# Swapping side chains on a minibinder for a TolC family protein

The target is a TolC family protein from Cyanobacteriota, or possibly one domain of it: MQLNEYPQAIAKLQRQILKLDQTVLGLQDTLAILSLEIEKQVVSDASLTNDTKRKARRLELQQSDLDYAKAAIDFKTAQFERERLDIELHLLRNQFSLLKLEARREIAAMELHASSAA

The starting binder has 91 residues: SEAGAFVKRLARKVAKAAKDGLIDVEEMASLLHALLRRMSQIEDPDEEDAEFAKKLAKIADKAAEEVKKNGGKNEKAKEEAVKEVEKALDS

A model of the two together, with the target as the first chain:
Amino acid sequence: MQLNEYPQAIAKLQRQILKLDQTVLGLQDTLAILSLEIEKQVVSDASLTNDTKRKARRLELQQSDLDYAKAAIDFKTAQFERERLDIELHLLRNQFSLLKLEARREIAAMELHASSAA
Amino acid sequence: SEAGAFVKRLARKVAKAAKDGLIDVEEMASLLHALLRRMSQIEDPDEEDAEFAKKLAKIADKAAEEVKKNGGKNEKAKEEAVKEVEKALDS
């Protein structure tokens, strides 16, 4: 990748990350809505006498609700992809910085050489 | 559309939670606006999606306006929003 292509590549990656942030927030809202009835069932069940039993029942209800299970997978997938792109963005920025440093070194070397030839 | 049908299922759950007293009208308005954001993300929305989004927007905006005027504990406004959501789902 040429040095002058980095700003646009970085901006493209930043826009992709912003889109995934919106997706993650939407899935967070979806999971919250789907949790409303599950929490009601857990909290109102008098046979669940301790927090361990309540956690177990909540997990069971979450796993058996197809909408919740899919949204939970999609949520984790979007978070993972967002993290992957963030790592790629940091790499791209570091590569840009190294190429800028290399370009400065080349200019300085040419200026030193021109001074010596004079 | 399949994505639109999913949002309708979520809207039904929001209306049920409000009817069951799990959420107040402020929370309901916030969740209805979240559903509108999900509707706006649908690729190639059909006429049914667009019509439901219009109805949902009107209900959400009215609920938010009532919260602004009368606070989040206005049970009458919540019951009206529930009725309007249920009506929109039956069409």
């Amino acid at each position: 990748m040429q040095l002058n292509e980095y700003p646009q590549a970085i901006a493209k990656l930043q826009r992709q990350i912003l889109k995934l942030d919106q997706t993650v927030l939407g899935l967070q809202d979806t999971l919250a809505i789907l949790s409303l009835e599950i929490e009601k069932q857990v909290v109102s069940d008098a046979s669940l006498t301790n927090d361990t039993k309540r956690k177990a029942r909540r997990l069971e209800l979450q796993q058996s609700d197809l909408d919740y299970a899919k949204a939970a997978i999609d949520f984790k997938t979007a978070q993972f992809e967002r993290e992957r792109l963030d790592i790629e963005l940091h790499l791209l920025r570091n590569q840009f910085s190294l190429l800028k440093l290399e370009a400065r070194r080349e200019i300085a070397a040419m200026e030193l050489h021109a001074s010596s030839a004079a | 559309s399949e994505a639109g049908a999913f949002v309708k299922r979520l809207a039904r759950k929001v209306a049920k939670a409000a009817k069951d007293g799990l959420i107040d009208v402020e929370e309901m308005a916030s969740l209805l606006h979240a559903l509108l954001r999900r509707m706006s993300q649908i690729e190639d929305p059909d006429e049914e999606d667009a019509e439901f989004a219009k109805k949902l927007a009107k209900i959400a905006d009215k609920a938010a306006e009532e919260v602004k005027k009368n606070g989040g504990k206005n049970e009458k406004a919540k019951e009206e929003a529930v009725k309007e959501v249920e009506k929109a789902l039956d069409s």

The site is a helical surface of the target. Its hydrophobic I33, L34 and L36 lie among polar and charged residues, including D29, T30, E37, K40 and D67, with G26 nearby. The binder meets it with its first two helices and the loop between them.

All structures and binding effects here come from computation, not from experiment. Each mutant is built on the best design so far, the baseline, and compared with it.

## 1. R38Q

Q: Suppose R38Q were present. Would the design be predicted to bind more poorly?

A: No, it is predicted to bind better. In binder helix 2, R38 rests against target G26 and hydrogen-bonds to T30. Glutamine keeps the T30 bond and adds one to the G26 backbone. Glycine leaves the backbone accessible, which may suit the shorter, neutral amide. R38Q joins the baseline.

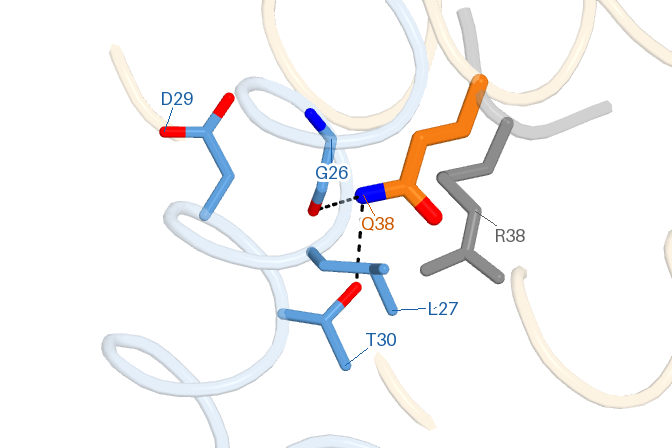
R38Q near target G26, D29 and T30, with the old side chain gray, the new one orange and target residues blue. Dashes in these pictures mark polar contacts in a single prediction; the text goes by what most predictions agree on, which may be fewer bonds.

## 2. L10F+K16D+A17S

Q: True or false: L10F+K16D+A17S weakens predicted binding.

A: True, it becomes far weaker, with no reliable placement on the target. All three swaps are in binder helix 1. In the baseline, L10 nestles against target T30, I33 and L34, K16 forms a salt bridge with target E37, and A17 touches target L36. A bulkier ring, a reversed charge or a new hydroxyl could each be responsible.

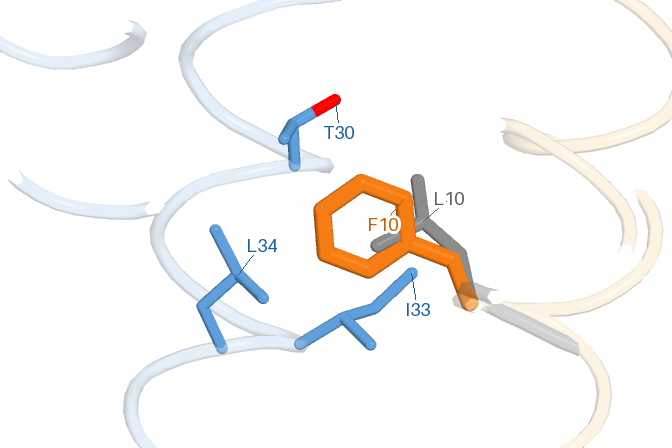
L10F laid onto the earlier pose, beside target T30, I33 and L34.

## 3. L10Y+K13D+L35M

Q: Would you expect L10Y+K13D+L35M to loosen the modelled hold?

A: Yes, drastically, and no dependable binding arrangement emerges. Besides replacing L10, this mutant changes binder K13, which lies against target L34, and L35, which meets target I33 from helix 2. Aspartate lacks lysine's long hydrocarbon stem, so poorer cover of the hydrophobic patch may contribute.

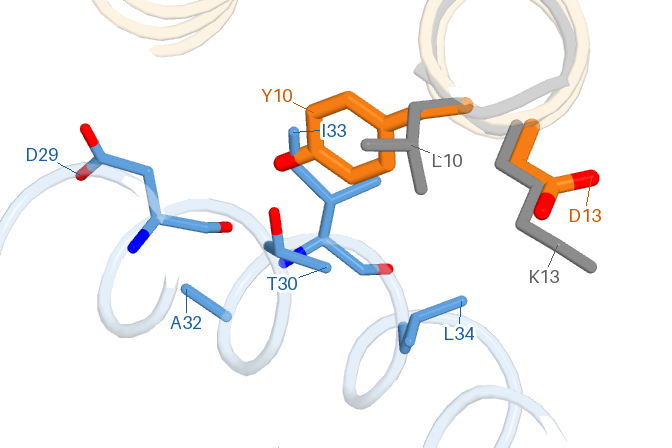
L10Y and K13D laid onto the earlier pose, near target T30, I33 and L34.

## 4. F6L+L31Y+P45K

Q: Can F6L+L31Y+P45K be regarded as beneficial for predicted engagement?

A: Yes, it is beneficial. In binder helix 1, leucine at 6 keeps phenylalanine's contact with target D67 but gives up T30. In helix 2, Y31 lies against target I33, as leucine did. Loop position 45 makes no lasting contact either way. These contacts don't explain the gain, and no single swap can take the credit. All three join R38Q in the baseline.

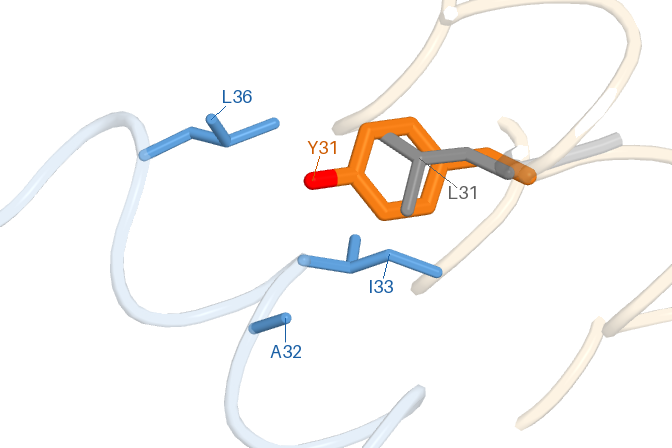
L31Y beside target A32, I33 and L36.

## 5. L22P

Q: Suppose L22P were present. Would predicted binding be poorer?

A: No, about as good as before. Binder loop residue L22 leans on target K40, and proline gives that up. Neighboring I23 also leaves target L36, while binder D20 is no longer close to the like-charged target E37. Either these changes offset one another or the loop contacts matter little. The baseline keeps L22.

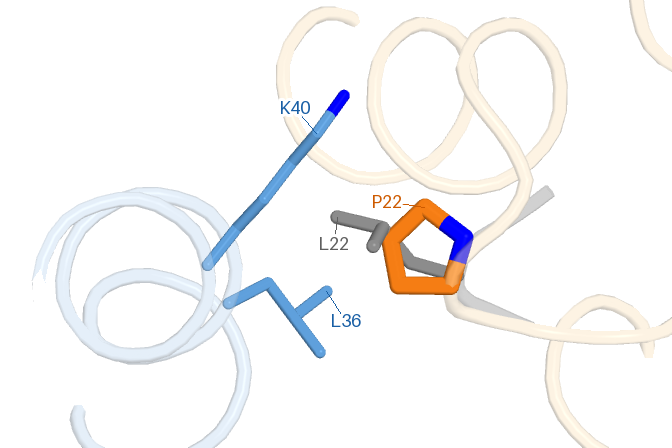
L22P near target L36 and K40.

## 6. K16E+A34E+R37E

Q: True or false: K16E+A34E+R37E makes the design a weaker binder in the model.

A: True, much weaker. Binder K16 and R37 lose their salt bridges to target E37 and D29. Binder position 34, formerly an alanine against D29, now pairs with target R84, close to E88, in a different pose. The added negative charge probably clashes with the acidic residues of the original site.

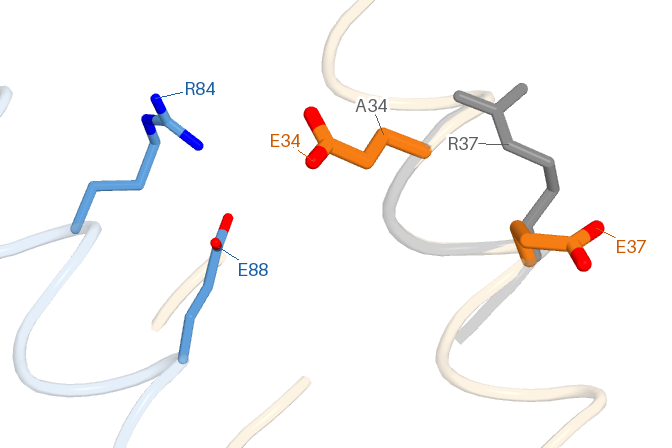
A34E and R37E with target R84 and E88, the old binder laid onto the new pose.

## 7. V14I

Q: Would you expect V14I to loosen the predicted hold?

A: No, the hold is essentially unchanged. Valine and isoleucine both reach target I33 from binder helix 1. Both are branched and hydrophobic, and the extra carbon seems to fit without adding anything. V14 stays.

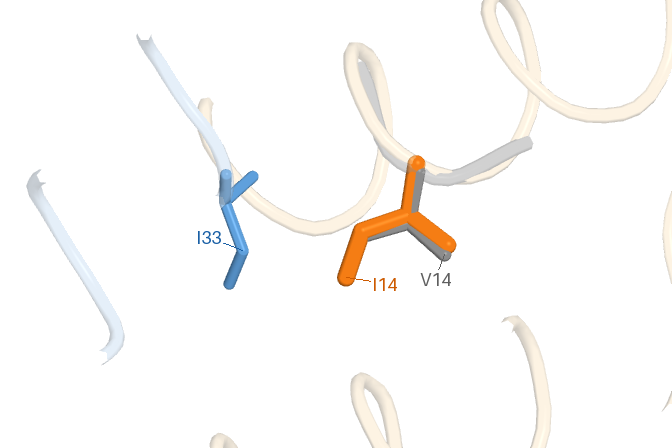
V14I beside target I33.

## 8. L6M+K16Y+A17P

Q: Can L6M+K16Y+A17P be regarded as helpful for computed engagement?

A: No, it is highly detrimental. Binder M6 still meets target D67 and P17 still meets L36, but Y16 loses the salt bridge to target E37. Proline also lacks the backbone hydrogen a helix needs, so it may distort helix 1. The causes can't be separated here.

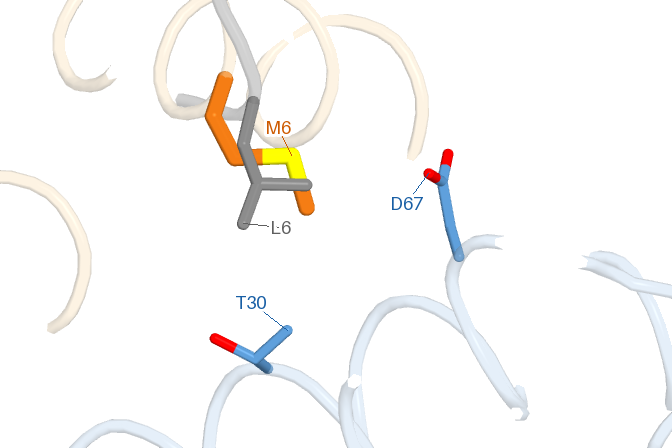
L6M near target T30 and D67.

## 9. L22F+I23F+A34I

Q: Suppose L22F+I23F+A34I were present. Would modelled binding suffer?

A: Yes, severely. In the binder loop, F22 adds target L36 to its K40 contact, while F23 only grazes L36, which isoleucine rested against. In helix 2, binder I34 sits against target D29, as alanine did. The larger side chains may crowd the interface, though the contacts alone don't explain so large a drop.

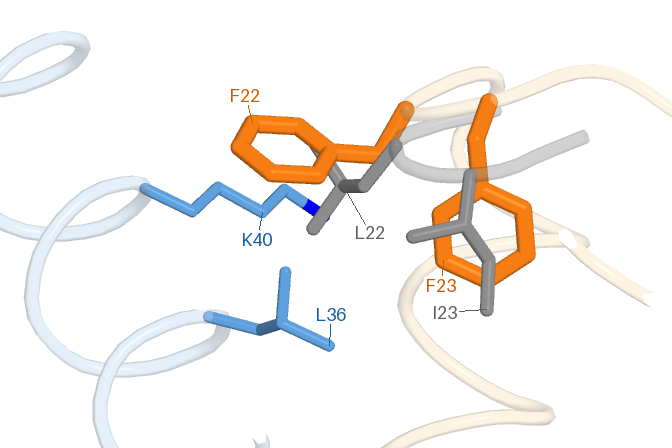
L22F and I23F near target L36 and K40.

## 10. L10Q+Q38N+E43R

Q: True or false: L10Q+Q38N+E43R lowers predicted affinity.

A: True, sharply, and the binder has no trustworthy docked position. Its residue 10 turns polar beside the hydrophobic patch. N38 may be too short for glutamine's bonds to target G26 and T30. In a binder loop, R43 reverses the charge that paired with target K19.

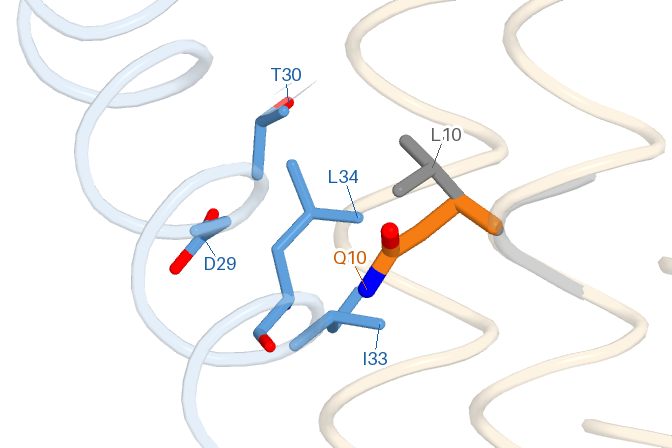
L10Q laid onto the earlier pose, near target T30, I33 and L34.

## 11. L10D+K16R+R37P

Q: Would you expect L10D+K16R+R37P to loosen the computed hold?

A: Yes, greatly, leaving the placement uncertain. K16R preserves the charge facing target E37. However, binder D10 would put a charge against target I33 and L34, and P37 removes the partner of target D29 while probably straining helix 2.

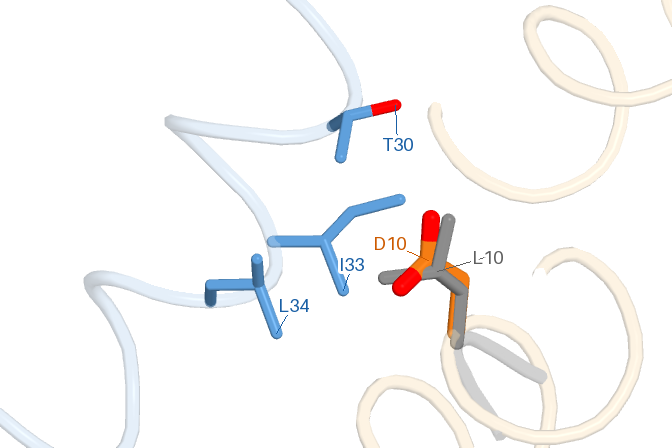
L10D laid onto the earlier pose, beside target T30, I33 and L34.

## 12. A17S+A34S+Q38V

Q: Can A17S+A34S+Q38V be regarded as beneficial for predicted engagement?

A: No, it is detrimental. Binder S17 keeps its contact with target L36, S34 gains a hydrogen bond to target D29, and binder Q41 gains one to the target Q22 backbone. V38 still touches target G26 but cannot form glutamine's bonds to G26 and T30. That loss may outweigh the gains, although the serines could share the blame.

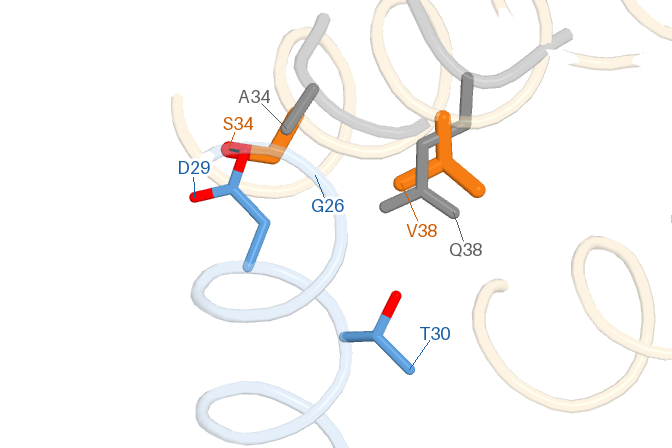
Q38V and A34S near target G26, D29 and T30.

## 13. L10V+I23F+Y31V

Q: Suppose L10V+I23F+Y31V were present. Would the model show a poorer binder?

A: Yes, a far poorer one. Binder V10 reaches only target L34, losing T30 and I33. V31 keeps target I33, and F23 spreads across target L36, E37 and K40. The pose shifts: binder E2 and L6 pick up target K70 and A71, while binder K13, V14 and A17 leave the hydrophobic patch. Helix 1 appears to have slipped from its seat.

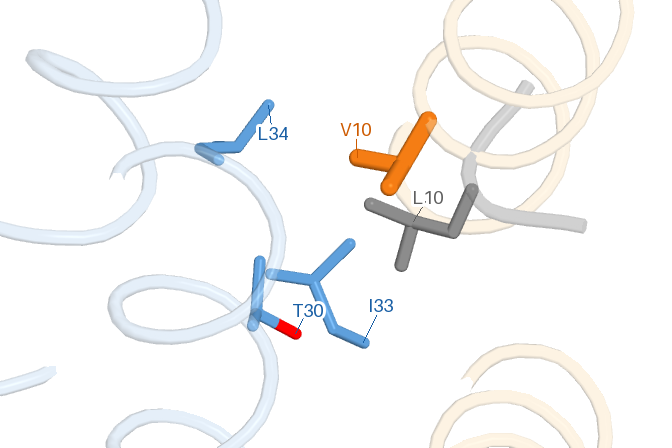
L10V beside target T30, I33 and L34.

## 14. K13F+D20S+A34G

Q: True or false: K13F+D20S+A34G weakens modelled binding.

A: True, dramatically, and the model finds no convincing complex. In binder helix 1, a rigid ring replaces the flexible lysine on target L34, and serine cannot maintain D20's salt bridge to target K40. Glycine removes the methyl group facing target D29 and may destabilize helix 2. Any of these could matter.

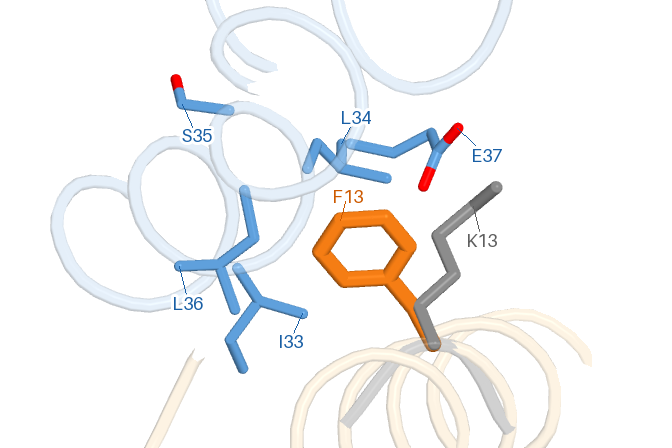
K13F laid onto the earlier pose, near target I33, L34 and E37.

## 15. L10F

Q: Would you expect L10F alone to loosen the predicted hold?

A: Yes, enormously, with no reliable docking. This swap is therefore enough to account for mutant 2. Phenylalanine is hydrophobic too, so the likely problem is shape: its flat ring may not fit where binder L10 meets target T30, I33 and L34.

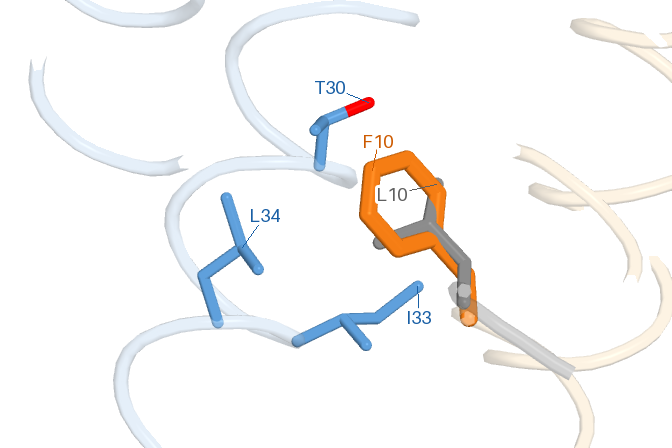
L10F with target T30, I33 and L34.

## 16. L10Q

Q: Can L10Q alone be regarded as good for modelled engagement?

A: No, it is very damaging. The binder adopts another pose, where Q10 hydrogen-bonds to the target I87 backbone and rests against H90 and L91. Glutamine is near leucine in size but polar, which suggests that the original patch needs hydrophobic character as well as fit.

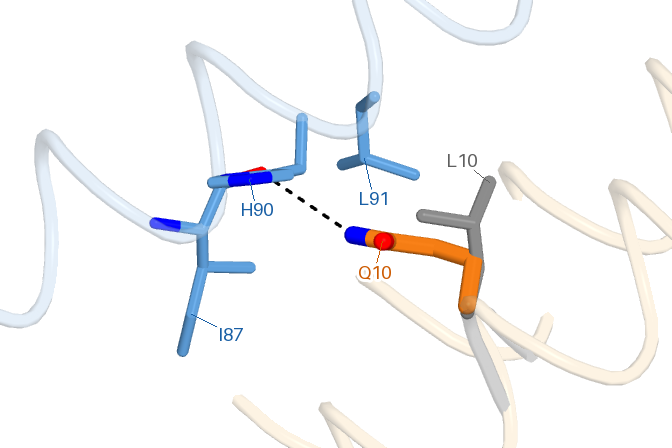
L10Q with target I87, H90 and L91, the old binder laid onto the new pose.

## 17. A17H

Q: Suppose A17H were present. Would predicted binding be poorer?

A: Yes, much poorer. Histidine keeps alanine's contact with target L36 and extends to target E37. Binder K13 gains a salt bridge to that glutamate, while binder I23 loses L36. Despite the new contacts, the ring is probably too large for this spot on helix 1.

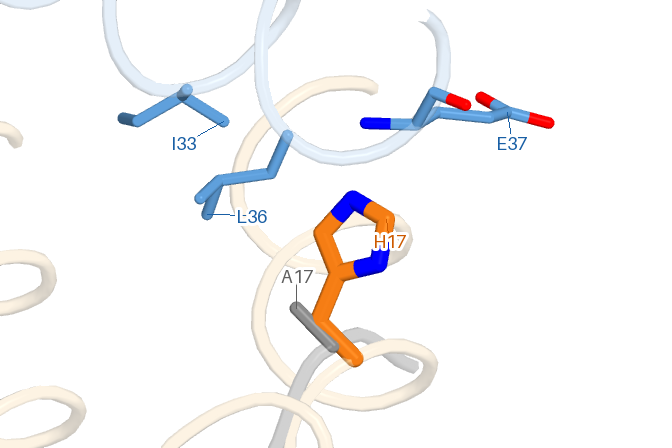
A17H near target I33, L36 and E37.

## 18. A17L

Q: True or false: A17L reduces computed affinity.

A: True, substantially. Leucine still touches target L36. Again binder K13 pairs with target E37 and binder I23 loses L36, and binder Q41 now meets target Q22. Since polar and hydrophobic replacements both fare badly, bulk is the likelier problem, perhaps because it wedges the helices apart.

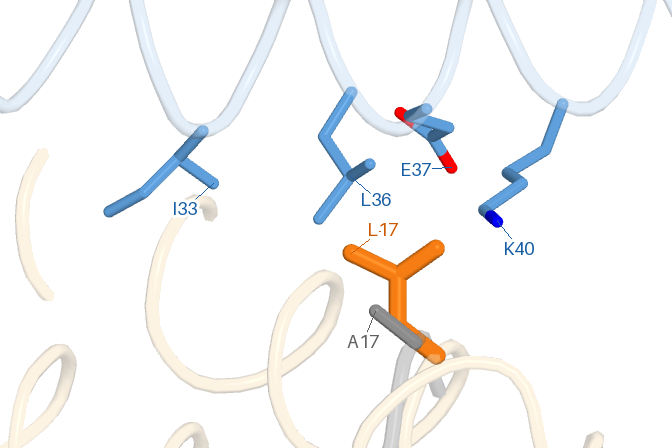
A17L near target I33, L36, E37 and K40.

## 19. L6I+L10K+E43K

Q: Would you expect L6I+L10K+E43K to loosen the modelled hold?

A: Yes, by a wide margin, and no credible placement remains. L6I is a modest change beside target D67. Binder K10, though, would bring charge to the hydrophobic patch, and K43 turns a salt bridge with target K19 into possible repulsion.

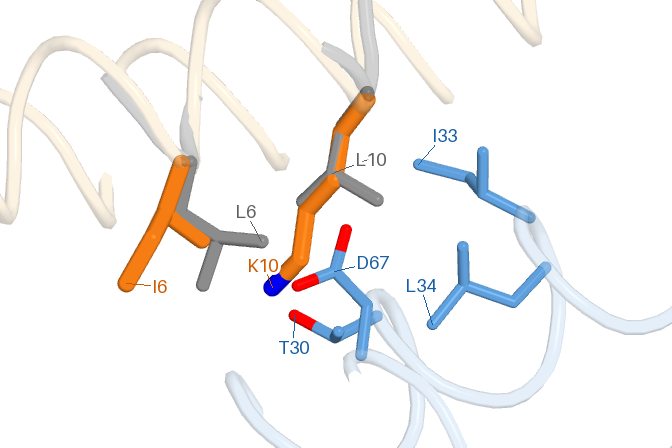
L10K and L6I laid onto the earlier pose, near target T30, I33, L34 and D67.

## The best design

Mutant 4 is the overall best, carrying F6L+L31Y+R38Q+P45K. It is predicted to bind far better than the start, with a confidently modelled interface.

Its sequence is: SEAGALVKRLARKVAKAAKDGLIDVEEMASYLHALLRQMSQIEDKDEEDAEFAKKLAKIADKAAEEVKKNGGKNEKAKEEAVKEVEKALDS

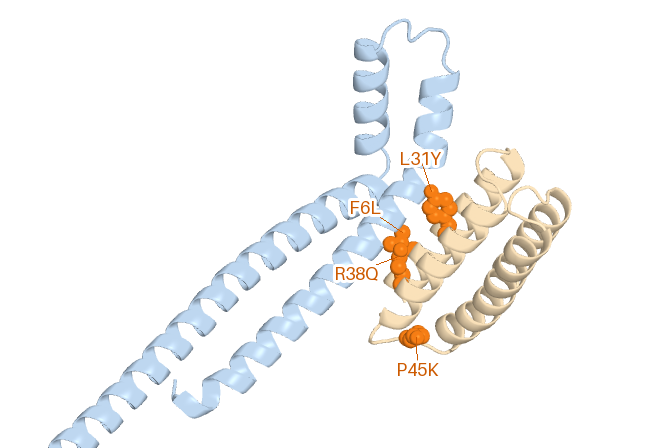
The final complex, with the target pale blue, the binder pale orange and side chains that differ from the start as orange spheres.

## What this target wants

The predictions favor a close-fitting hydrophobic center over target I33, L34 and L36. Binder position 10 needs leucine: phenylalanine and glutamine each do great harm alone, and every other replacement appears in a much poorer mutant. Position 17 favors a small alanine. Valine or isoleucine serves at 14, with K13, Y31 and L35 completing the cover. Y31 arrives together with L6 and K45, so their individual value is unknown.

Around that center, the predictions favor glutamine at binder 38, bonding to target G26 and T30. The best design also matches charges, pairing binder R9, K16, D20, R37 and E43 with target D67, E37, K40, D29 and K19, respectively, though none of these pairs is tested alone. Binder loop position 22 tolerates proline.

The models argue against rings or polar groups at 10 and bulk at 17. On the less direct evidence of combined swaps, they also discourage prolines within the binding helices, phenylalanine at 23, and acidic side chains facing the target's D29 and E37.